Scientist: A tryptophan sits on a helix near the end of our target, an HPt domain-containing protein from Rhodobacterales, facing a nanobody.

The target is MAPVERPAMNTAQIETLCCDLGPNAAEDVVCRAMEELAQRLCIIQRQASAGPQEDMHKGLKALAAIADQIGLCTLSRVAHDVMTCIEYGDRVAEAATLARLTRTGERSLTELWDISAFSL

The starting nanobody is QVQLVESGGGLVQAGGSLRLSCAASGSIDNPFMMGWYRQAPGKQRELVAAIFLGGIIKYADSVKGRFTLSRDNAKNTVYLQMNSLKPEDTAVYYCNVIDAGNYWGQGTQVTVSS

Computed backbone of the complex, before any changes:
């Protein structure tokens, strides 16, 4: 029996943002976070090819924090898994987990883009 | 580092067609998103259509079936074919590309007369 591997998006987290900030401010936070996450995924891919590992680890930490802010729990977890691979020096696991990060990021952000077009 | 060159806007009668083009130049390698937003006078900017890294294309409900987004990967160019245009489609249309940076075009006016 295969587990459900779909990236989780916690719509309750978005509802909490709306309660805390109001719907307009919450939408702005989510939109900015989505754009930032997309940019950081692209940067991390480039750093994996040619950049210092310290810069990539730093970028992953930031990506995880932004993902947490808007409830993209699976994306945050995969970002932490990459950081662990870097810390252990396991380059094979790092490469595989980076590929998973890219796929998870793509799915999470495209699904959130659909939801951000909510009828307000 | 990245420049967006938009073209294809203009004035057209209702029921007509226009094709918008946005060519991205400079250091772009496999962008996460390329697409179009629009902003009508007195309204907030809204997503019209976007194509994402995995090939998923999203359309605003108001344009589904009338607008078609396509991408020429070799030229880093995205096209918006706008058919069956309505006066409510009148807006400034902005190209948006997200890769390591978040880039916006200067906007092109589309005006649909009754």
């Amino acid at each position: 029996m295969a587990p459900v591997e779909r990236p989780a998006m916690n719509t309750a987290q978005i509802e909490t943002l709306c309660c805390d900030l109001g719907p307009n401010a919450a939408e702005d936070v989510v939109c900015r976070a989505m754009e930032e996450l997309a940019q950081r995924l692209c940067i991390i891919q480039r750093q994996a090819s040619a950049g210092p590992q310290e810069d990539m680890h730093k970028g992953l930490k930031a990506l995880a924090a932004i993902a947490d802010q808007i409830g993209l729990c699976t994306l945050s977890r995969v970002a932490h898994d990459v950081m662990t691979c870097i810390e252990y020096g396991d380059r094979v696991a790092e490469a595989a987990t980076l590929a998973r990060l890219t796929r998870t990021g793509e799915r999470s952000l495209t699904e959130l883009w659909d939801i951000s077009a909510f009828s307000l | 580092q990245v420049q967006l060159v938009e073209s294809g806007g203009g004035l057209v009668q209702a029921g007509g067609s226009l094709r918008l083009s946005c060519a991205a130049s400079g250091s772009i390698d496999n962008p996460f998103m390329m697409g179009w937003y629009r902003q009508a006078p007195g309204k907030q900017r809204e997503l019209v259509a976007a194509i994402f890294l995995g090939g998923i294309i999203k359309y605003a409900d108001s344009v589904k079936g009338r607008f078609t987004l396509s991408r020429d990967n070799a030229k880093n160019t995205v096209y918006l074919q706008m058919n069956s245009l309505k006066p409510e489609d009148t807006a400034v249309y902005y190209c948006n590309v997200i890769d390591a940076g978040n880039y916006w075009g200067q906007g092109t006016q589309v005006t649909v007369s009754s």

Colleague: That is the target's W113, numbering each chain sequentially. Every structure and outcome here is computed, not measured. Mutations are always in the binder, and the residues they touch are the target's.

Scientist: Take G54R with D99N. In CDR2, G54 grazes E106, and in CDR3, D99 forms a salt bridge with R46. Does predicted binding go down?

Colleague: Yes, sharply, and no reliable pose emerges. Losing the charge pair or crowding the glycine's position could be responsible.

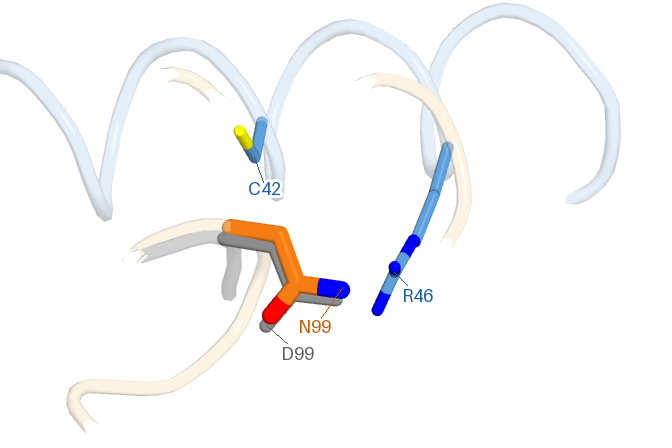
D99N near target C42 and R46, overlaid on the parent's pose, with old side chains gray, new ones orange and target residues blue. The close-ups each come from a single predicted structure, whose polar contacts are dashed; some don't hold up in repeat predictions, and the text doesn't count them.

Scientist: In CDR1, F32 rests against A38, E106, L109 and W113. In CDR3, A100 touches I43, and its backbone hydrogen-bonds to Q39. Would F32W with A100P lose grip?

Colleague: Yes, its predicted grip is far looser, with no dependable pose. Proline restricts the backbone and lacks an amide hydrogen, which might disrupt the Q39 bond.

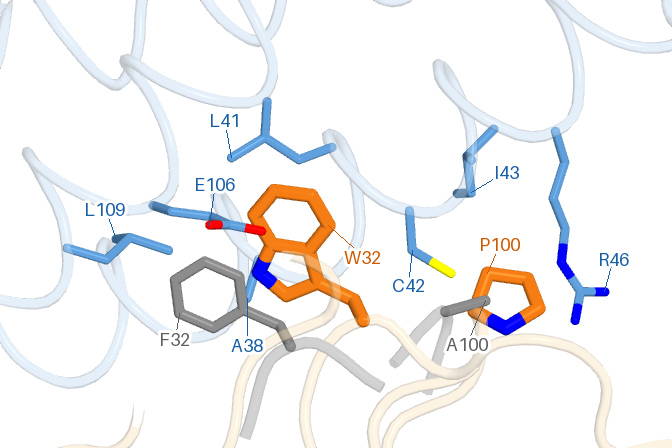
F32W and A100P with target A38, C42, I43 and L109.

Scientist: True or false: D99S, A100F and G101Q together bind less tightly than the parent sequence. These alter the R46, Q39 and I43 contacts, with G101 only brushing Q39.

Colleague: True, in the prediction. F100 keeps the backbone bond and covers C42, I43 and R46, but the pose shifts. The lost salt bridge, and the lost hydrogen bond from binder N102 to E35, may outweigh that packing.

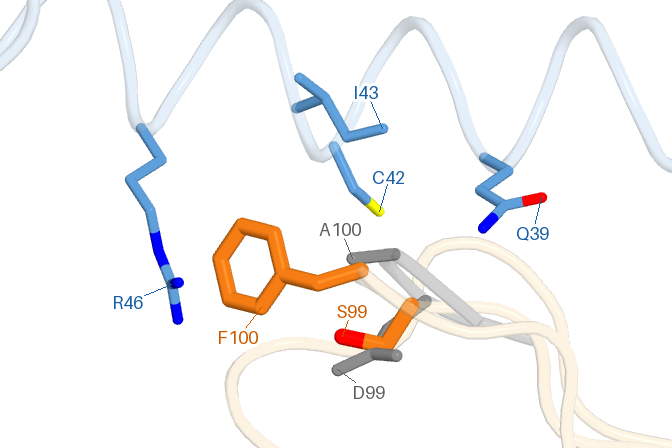
A100F and D99S with target Q39, C42, I43 and R46.

Scientist: Now pair F32W with A100M, replacing the ring by L109 and the alanine by I43. Does binding drop?

Colleague: No, predicted binding rises, and this becomes the parent sequence. In a shifted pose, W32 spans A38, L41, C42, T102, G105, E106 and L109 and hydrogen-bonds to Q45. M100 retains the Q39 bond and lies across C42, I43 and R46. Binder D29 pairs with R46, and binder N30 bonds to Q45. Both larger side chains probably fill space, though their shares are unknown.

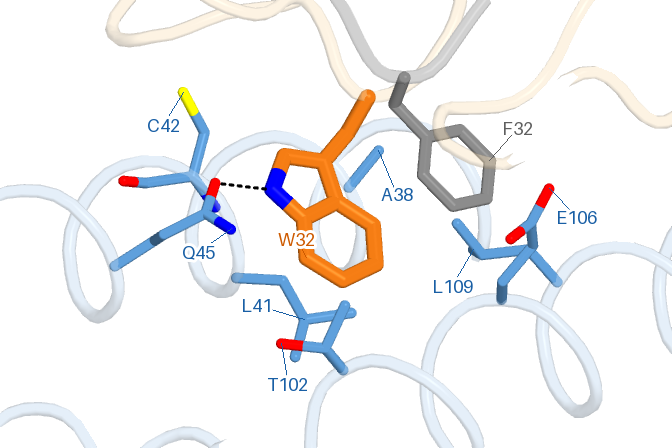
F32W among target A38, L41, C42, Q45 and L109.

Scientist: Would W32Y, changing that ring between the helices, loosen the grip?

Colleague: Yes, greatly, as modelled. Tyrosine keeps A38, L41, C42 and L109 but loses T102, G105, E106 and the Q45 bond. A single ring seems too small to bridge both helices.

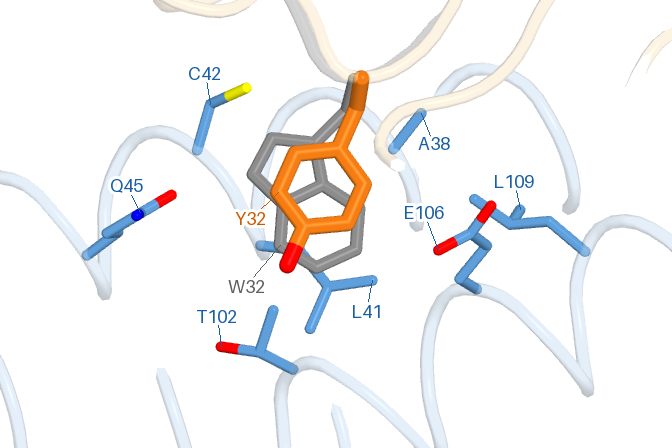
W32Y with target L41, Q45, T102 and L109.

Scientist: In CDR2, L53 only skims Q45, T102 and E106. True or false: L53Y binds less tightly.

Colleague: False; it is predicted to bind more tightly and is carried forward. Y53 lies against Q45 and T102 and hydrogen-bonds to Q45, although binder N30 loses its own bond there. A longer side chain with a polar tip seems to suit this polar patch.

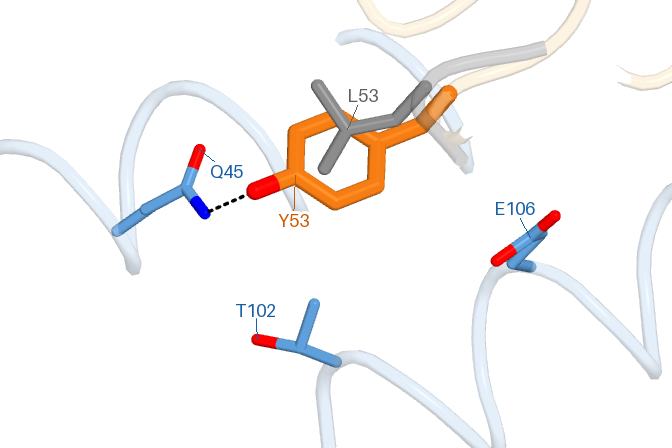
L53Y beside target Q45, T102 and E106.

Scientist: A50, also in CDR2, sits against W113. Does binding fall after A50H?

Colleague: Yes, steeply in the prediction, with no trustworthy pose. Histidine may be too bulky among these particular neighbours.

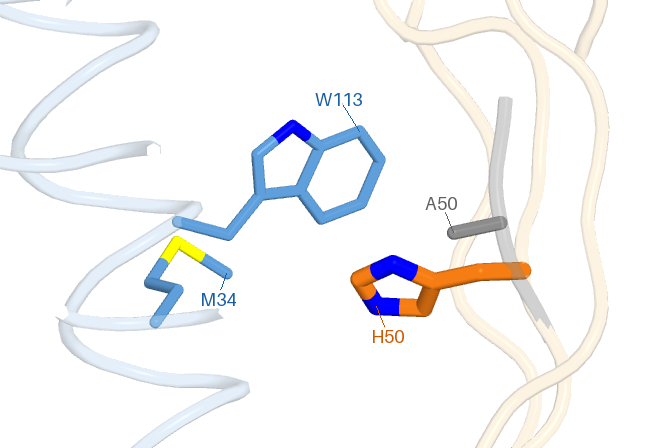
A50H near target M34 and W113.

Scientist: The binder's M34, in CDR1, has no consistent target contact. Would M34T lose grip?

Colleague: No, the expected grip is about the same, so the parent sequence stays. Threonine makes no lasting contact either.

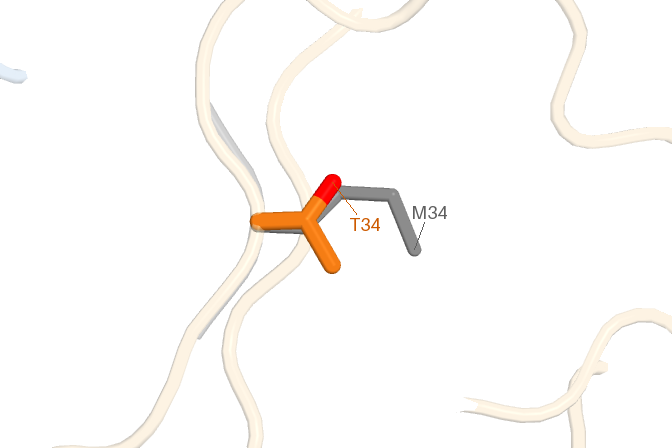
M34T, with no target residue close enough to draw.

Scientist: D29 pairs with R46, A50 touches W113, and I98 in CDR3 lies against E35, A38 and Q39. True or false: D29V, A50G and I98Y together bind less tightly.

Colleague: True, by a wide predicted margin, and without a reliable pose. The lost charge, the lost methyl or added bulk at 98 could each contribute.

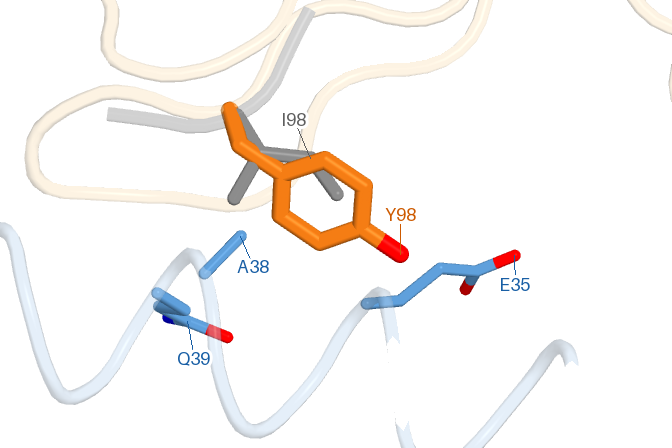
I98Y overlaid on the parent's pose, near target E35, A38 and Q39.

Scientist: Consider Y53N, K58I and Y59L in CDR2. Y53 holds Q45 and T102, K58 touches T110 and W113 and forms a salt bridge with D114, and Y59's backbone bonds to W113. Does binding decline?

Colleague: Yes, predicted binding declines. The nanobody docks differently, with I58 against L21, A25 and V29. Removing polar anchors may let it wander.

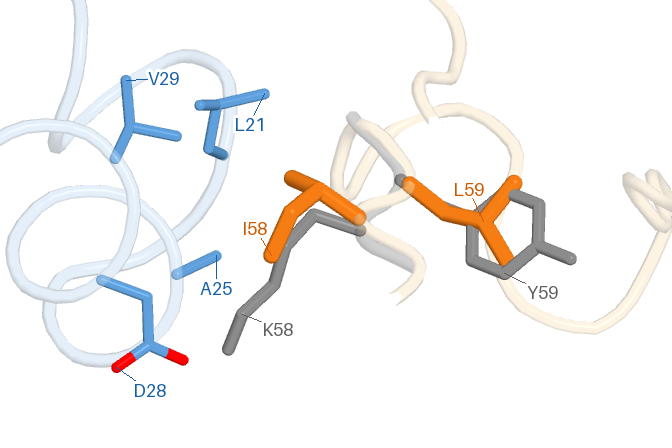
K58I and Y59L near target L21, A25 and V29, with the old binder overlaid on the new pose.

Scientist: Would D29Y, A50H and F52I together lose grip? D29 pairs with R46, A50 meets W113, and F52 in CDR2 covers L109, T110 and W113.

Colleague: No, the modelled grip tightens, making this the parent sequence. Y29 lies on Q45 and R46, H50 packs against and hydrogen-bonds to W113, and I52 keeps all three partners. Binder N30 regains Q45. Since A50H did poorly alone, the smaller isoleucine may make room for it, but no variant isolates that pairing.

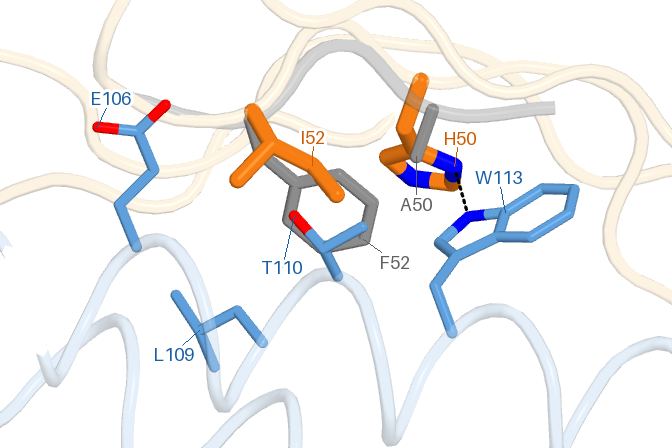
F52I and A50H with target L109, T110 and W113.

Scientist: True or false: G54Y, K58L and I98Y together bind less tightly. G54 skims E106, K58 pairs with D114, and I98 meets E35, A38 and Q39.

Colleague: True; predicted binding is far weaker, with no credible pose. Both I98Y variants behave this way, hinting at crowding, though both carry other mutations.

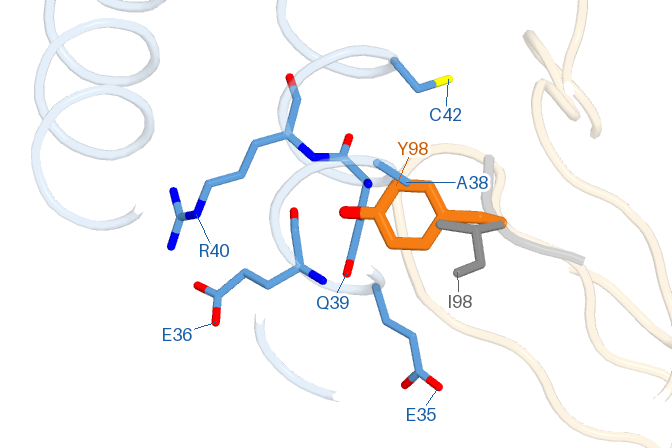
I98Y overlaid on the parent's pose, near target E35, A38, Q39 and C42.

Scientist: Y29 covers Q45 and R46, W32 bridges the helices, and I57 in CDR2 has no regular contact. Does binding go down with Y29S, W32Y and I57T?

Colleague: Yes, the prediction drops heavily. Neither S29 nor T57 holds the target. Y32 bonds to Q45 but misses T102, G105 and L109, again suggesting insufficient reach.

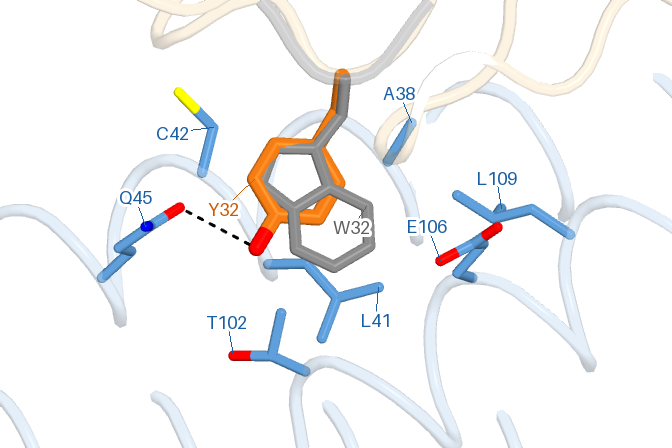
W32Y with target A38, Q45, T102 and L109.

Scientist: Would W32F, H50Y and I98N loosen the grip? They replace the bridging tryptophan, the histidine bonded to W113 and the isoleucine beside Q39.

Colleague: Yes, the computed grip is much looser. F32 loses C42, G105 and the Q45 bond, Y50 touches W113 without bonding, and N98 loses Q39. These losses probably add up.

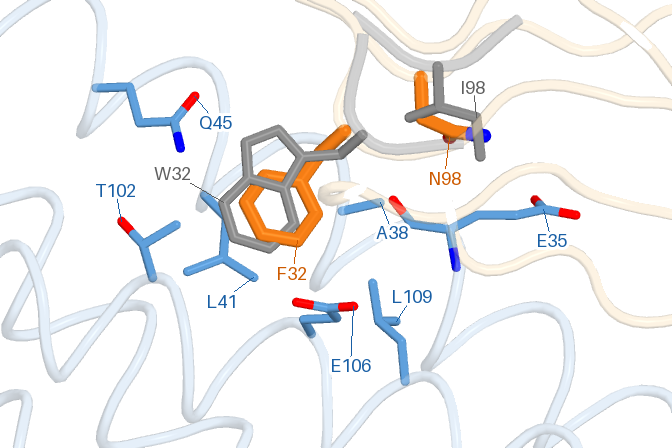
W32F and I98N with target E35, A38, Q45 and L109.

Scientist: N102 in CDR3 hydrogen-bonds to E35. True or false: N102G binds less tightly.

Colleague: True, far less tightly in the prediction. Glycine makes no stable contact, the pose shifts, and binder Y29 and D99 lose Q45 and C42, respectively. The asparagine may both anchor and stiffen the loop.

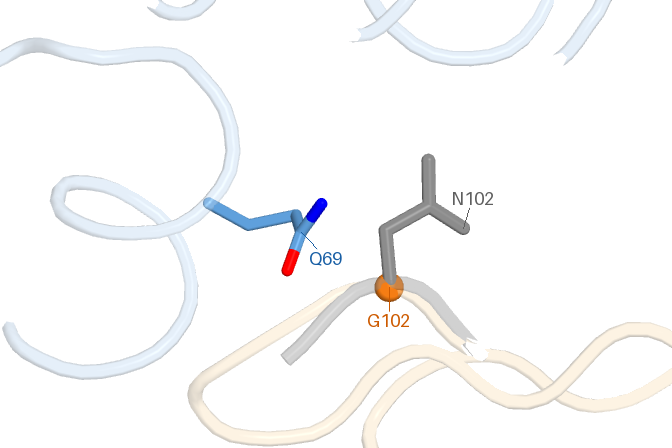
N102G with target Q69, the old binder overlaid on the new pose.

Scientist: Does binding fall after Y29P, W32L and I98T? The old residues cover R46, the groove around L41, and the E35 patch, respectively.

Colleague: Yes, predicted binding falls drastically, leaving no dependable pose. All three side chains shrink, probably sacrificing packing.

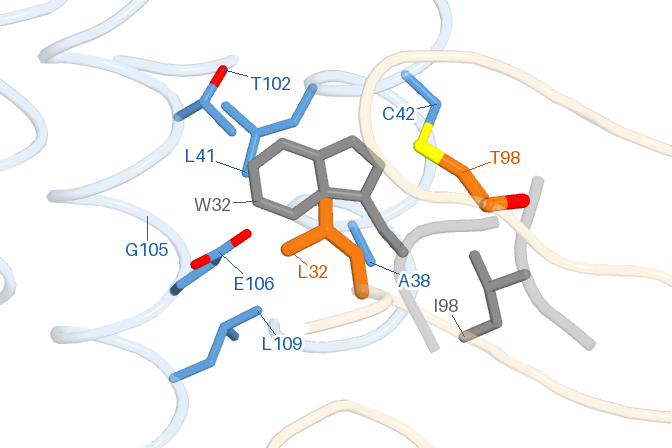
W32L and I98T near target A38, L41, C42 and L109.

Scientist: I52 touches L109, T110 and W113, M100 covers C42, I43 and R46, and N102 bonds to E35. Would I52E, M100W and N102Y lose grip?

Colleague: Yes, the expected grip is far weaker, and the pose is uncertain. Placing a charge against greasy residues or crowding CDR3 could explain it.

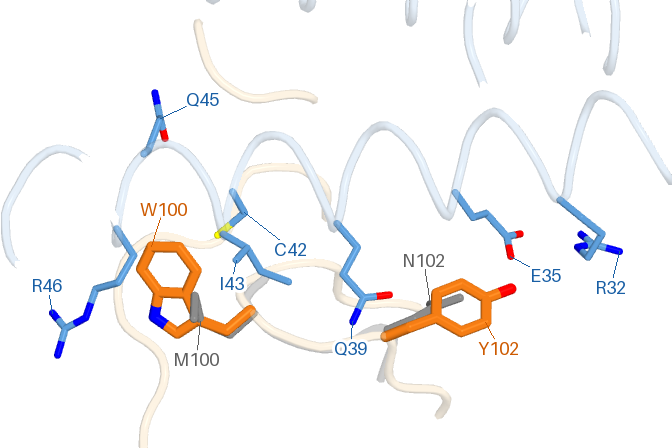
M100W and N102Y overlaid on the parent's pose, near target E35, Q39, I43 and R46.

Scientist: Y53 holds Q45 and T102, while G101 brushes Q39. True or false: Y53Q with G101K binds less tightly.

Colleague: False; predicted binding is roughly equal, and the parent sequence stays. Q53 rests against E106 instead, perhaps compensating, while K101 still only brushes Q39.

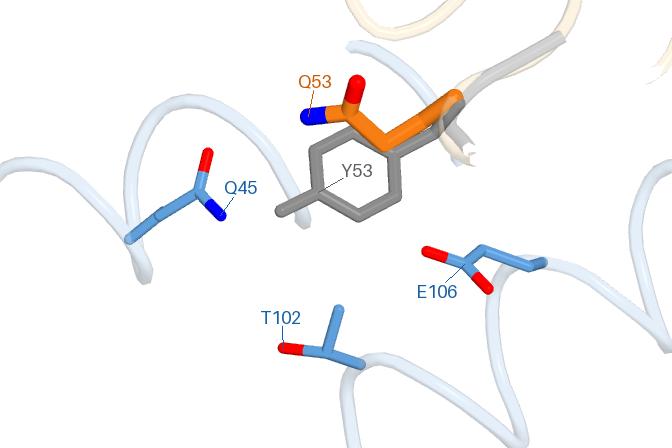
Y53Q beside target Q45, T102 and E106.

Scientist: Which design is best overall, and what does this target want?

Colleague: The best carries D29Y, F32W, A50H, F52I, L53Y and A100M. It has a confidently modelled interface and is predicted to bind far better than the start.

Its sequence is QVQLVESGGGLVQAGGSLRLSCAASGSIYNPWMMGWYRQAPGKQRELVAHIIYGGIIKYADSVKGRFTLSRDNAKNTVYLQMNSLKPEDTAVYYCNVIDMGNYWGQGTQVTVSS

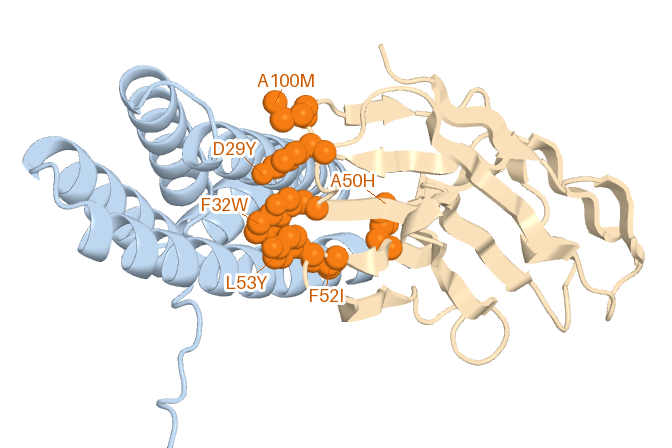
The final complex, with the target pale blue, the binder pale orange and mutated side chains as orange spheres.

Colleague: The predictions favor tryptophan at binder position 32, bridging the target's L41 and L109 helices, and asparagine at 102, bonding to E35. Single mutations support both. With less separate evidence, they favor H50 together with I52 around the target's W113, lysine at 58 for D114, compact hydrophobic isoleucine at 98, and methionine at 100 and tyrosine at 29 beside R46. Position 53 suits a long side chain with a polar tip, while 34 and 101 appear tolerant. They disfavor smaller residues at 32, glycine at 102 and histidine at 50 without its companion mutations. More tentatively, they argue against proline at 100 and bulk at 54 or 98.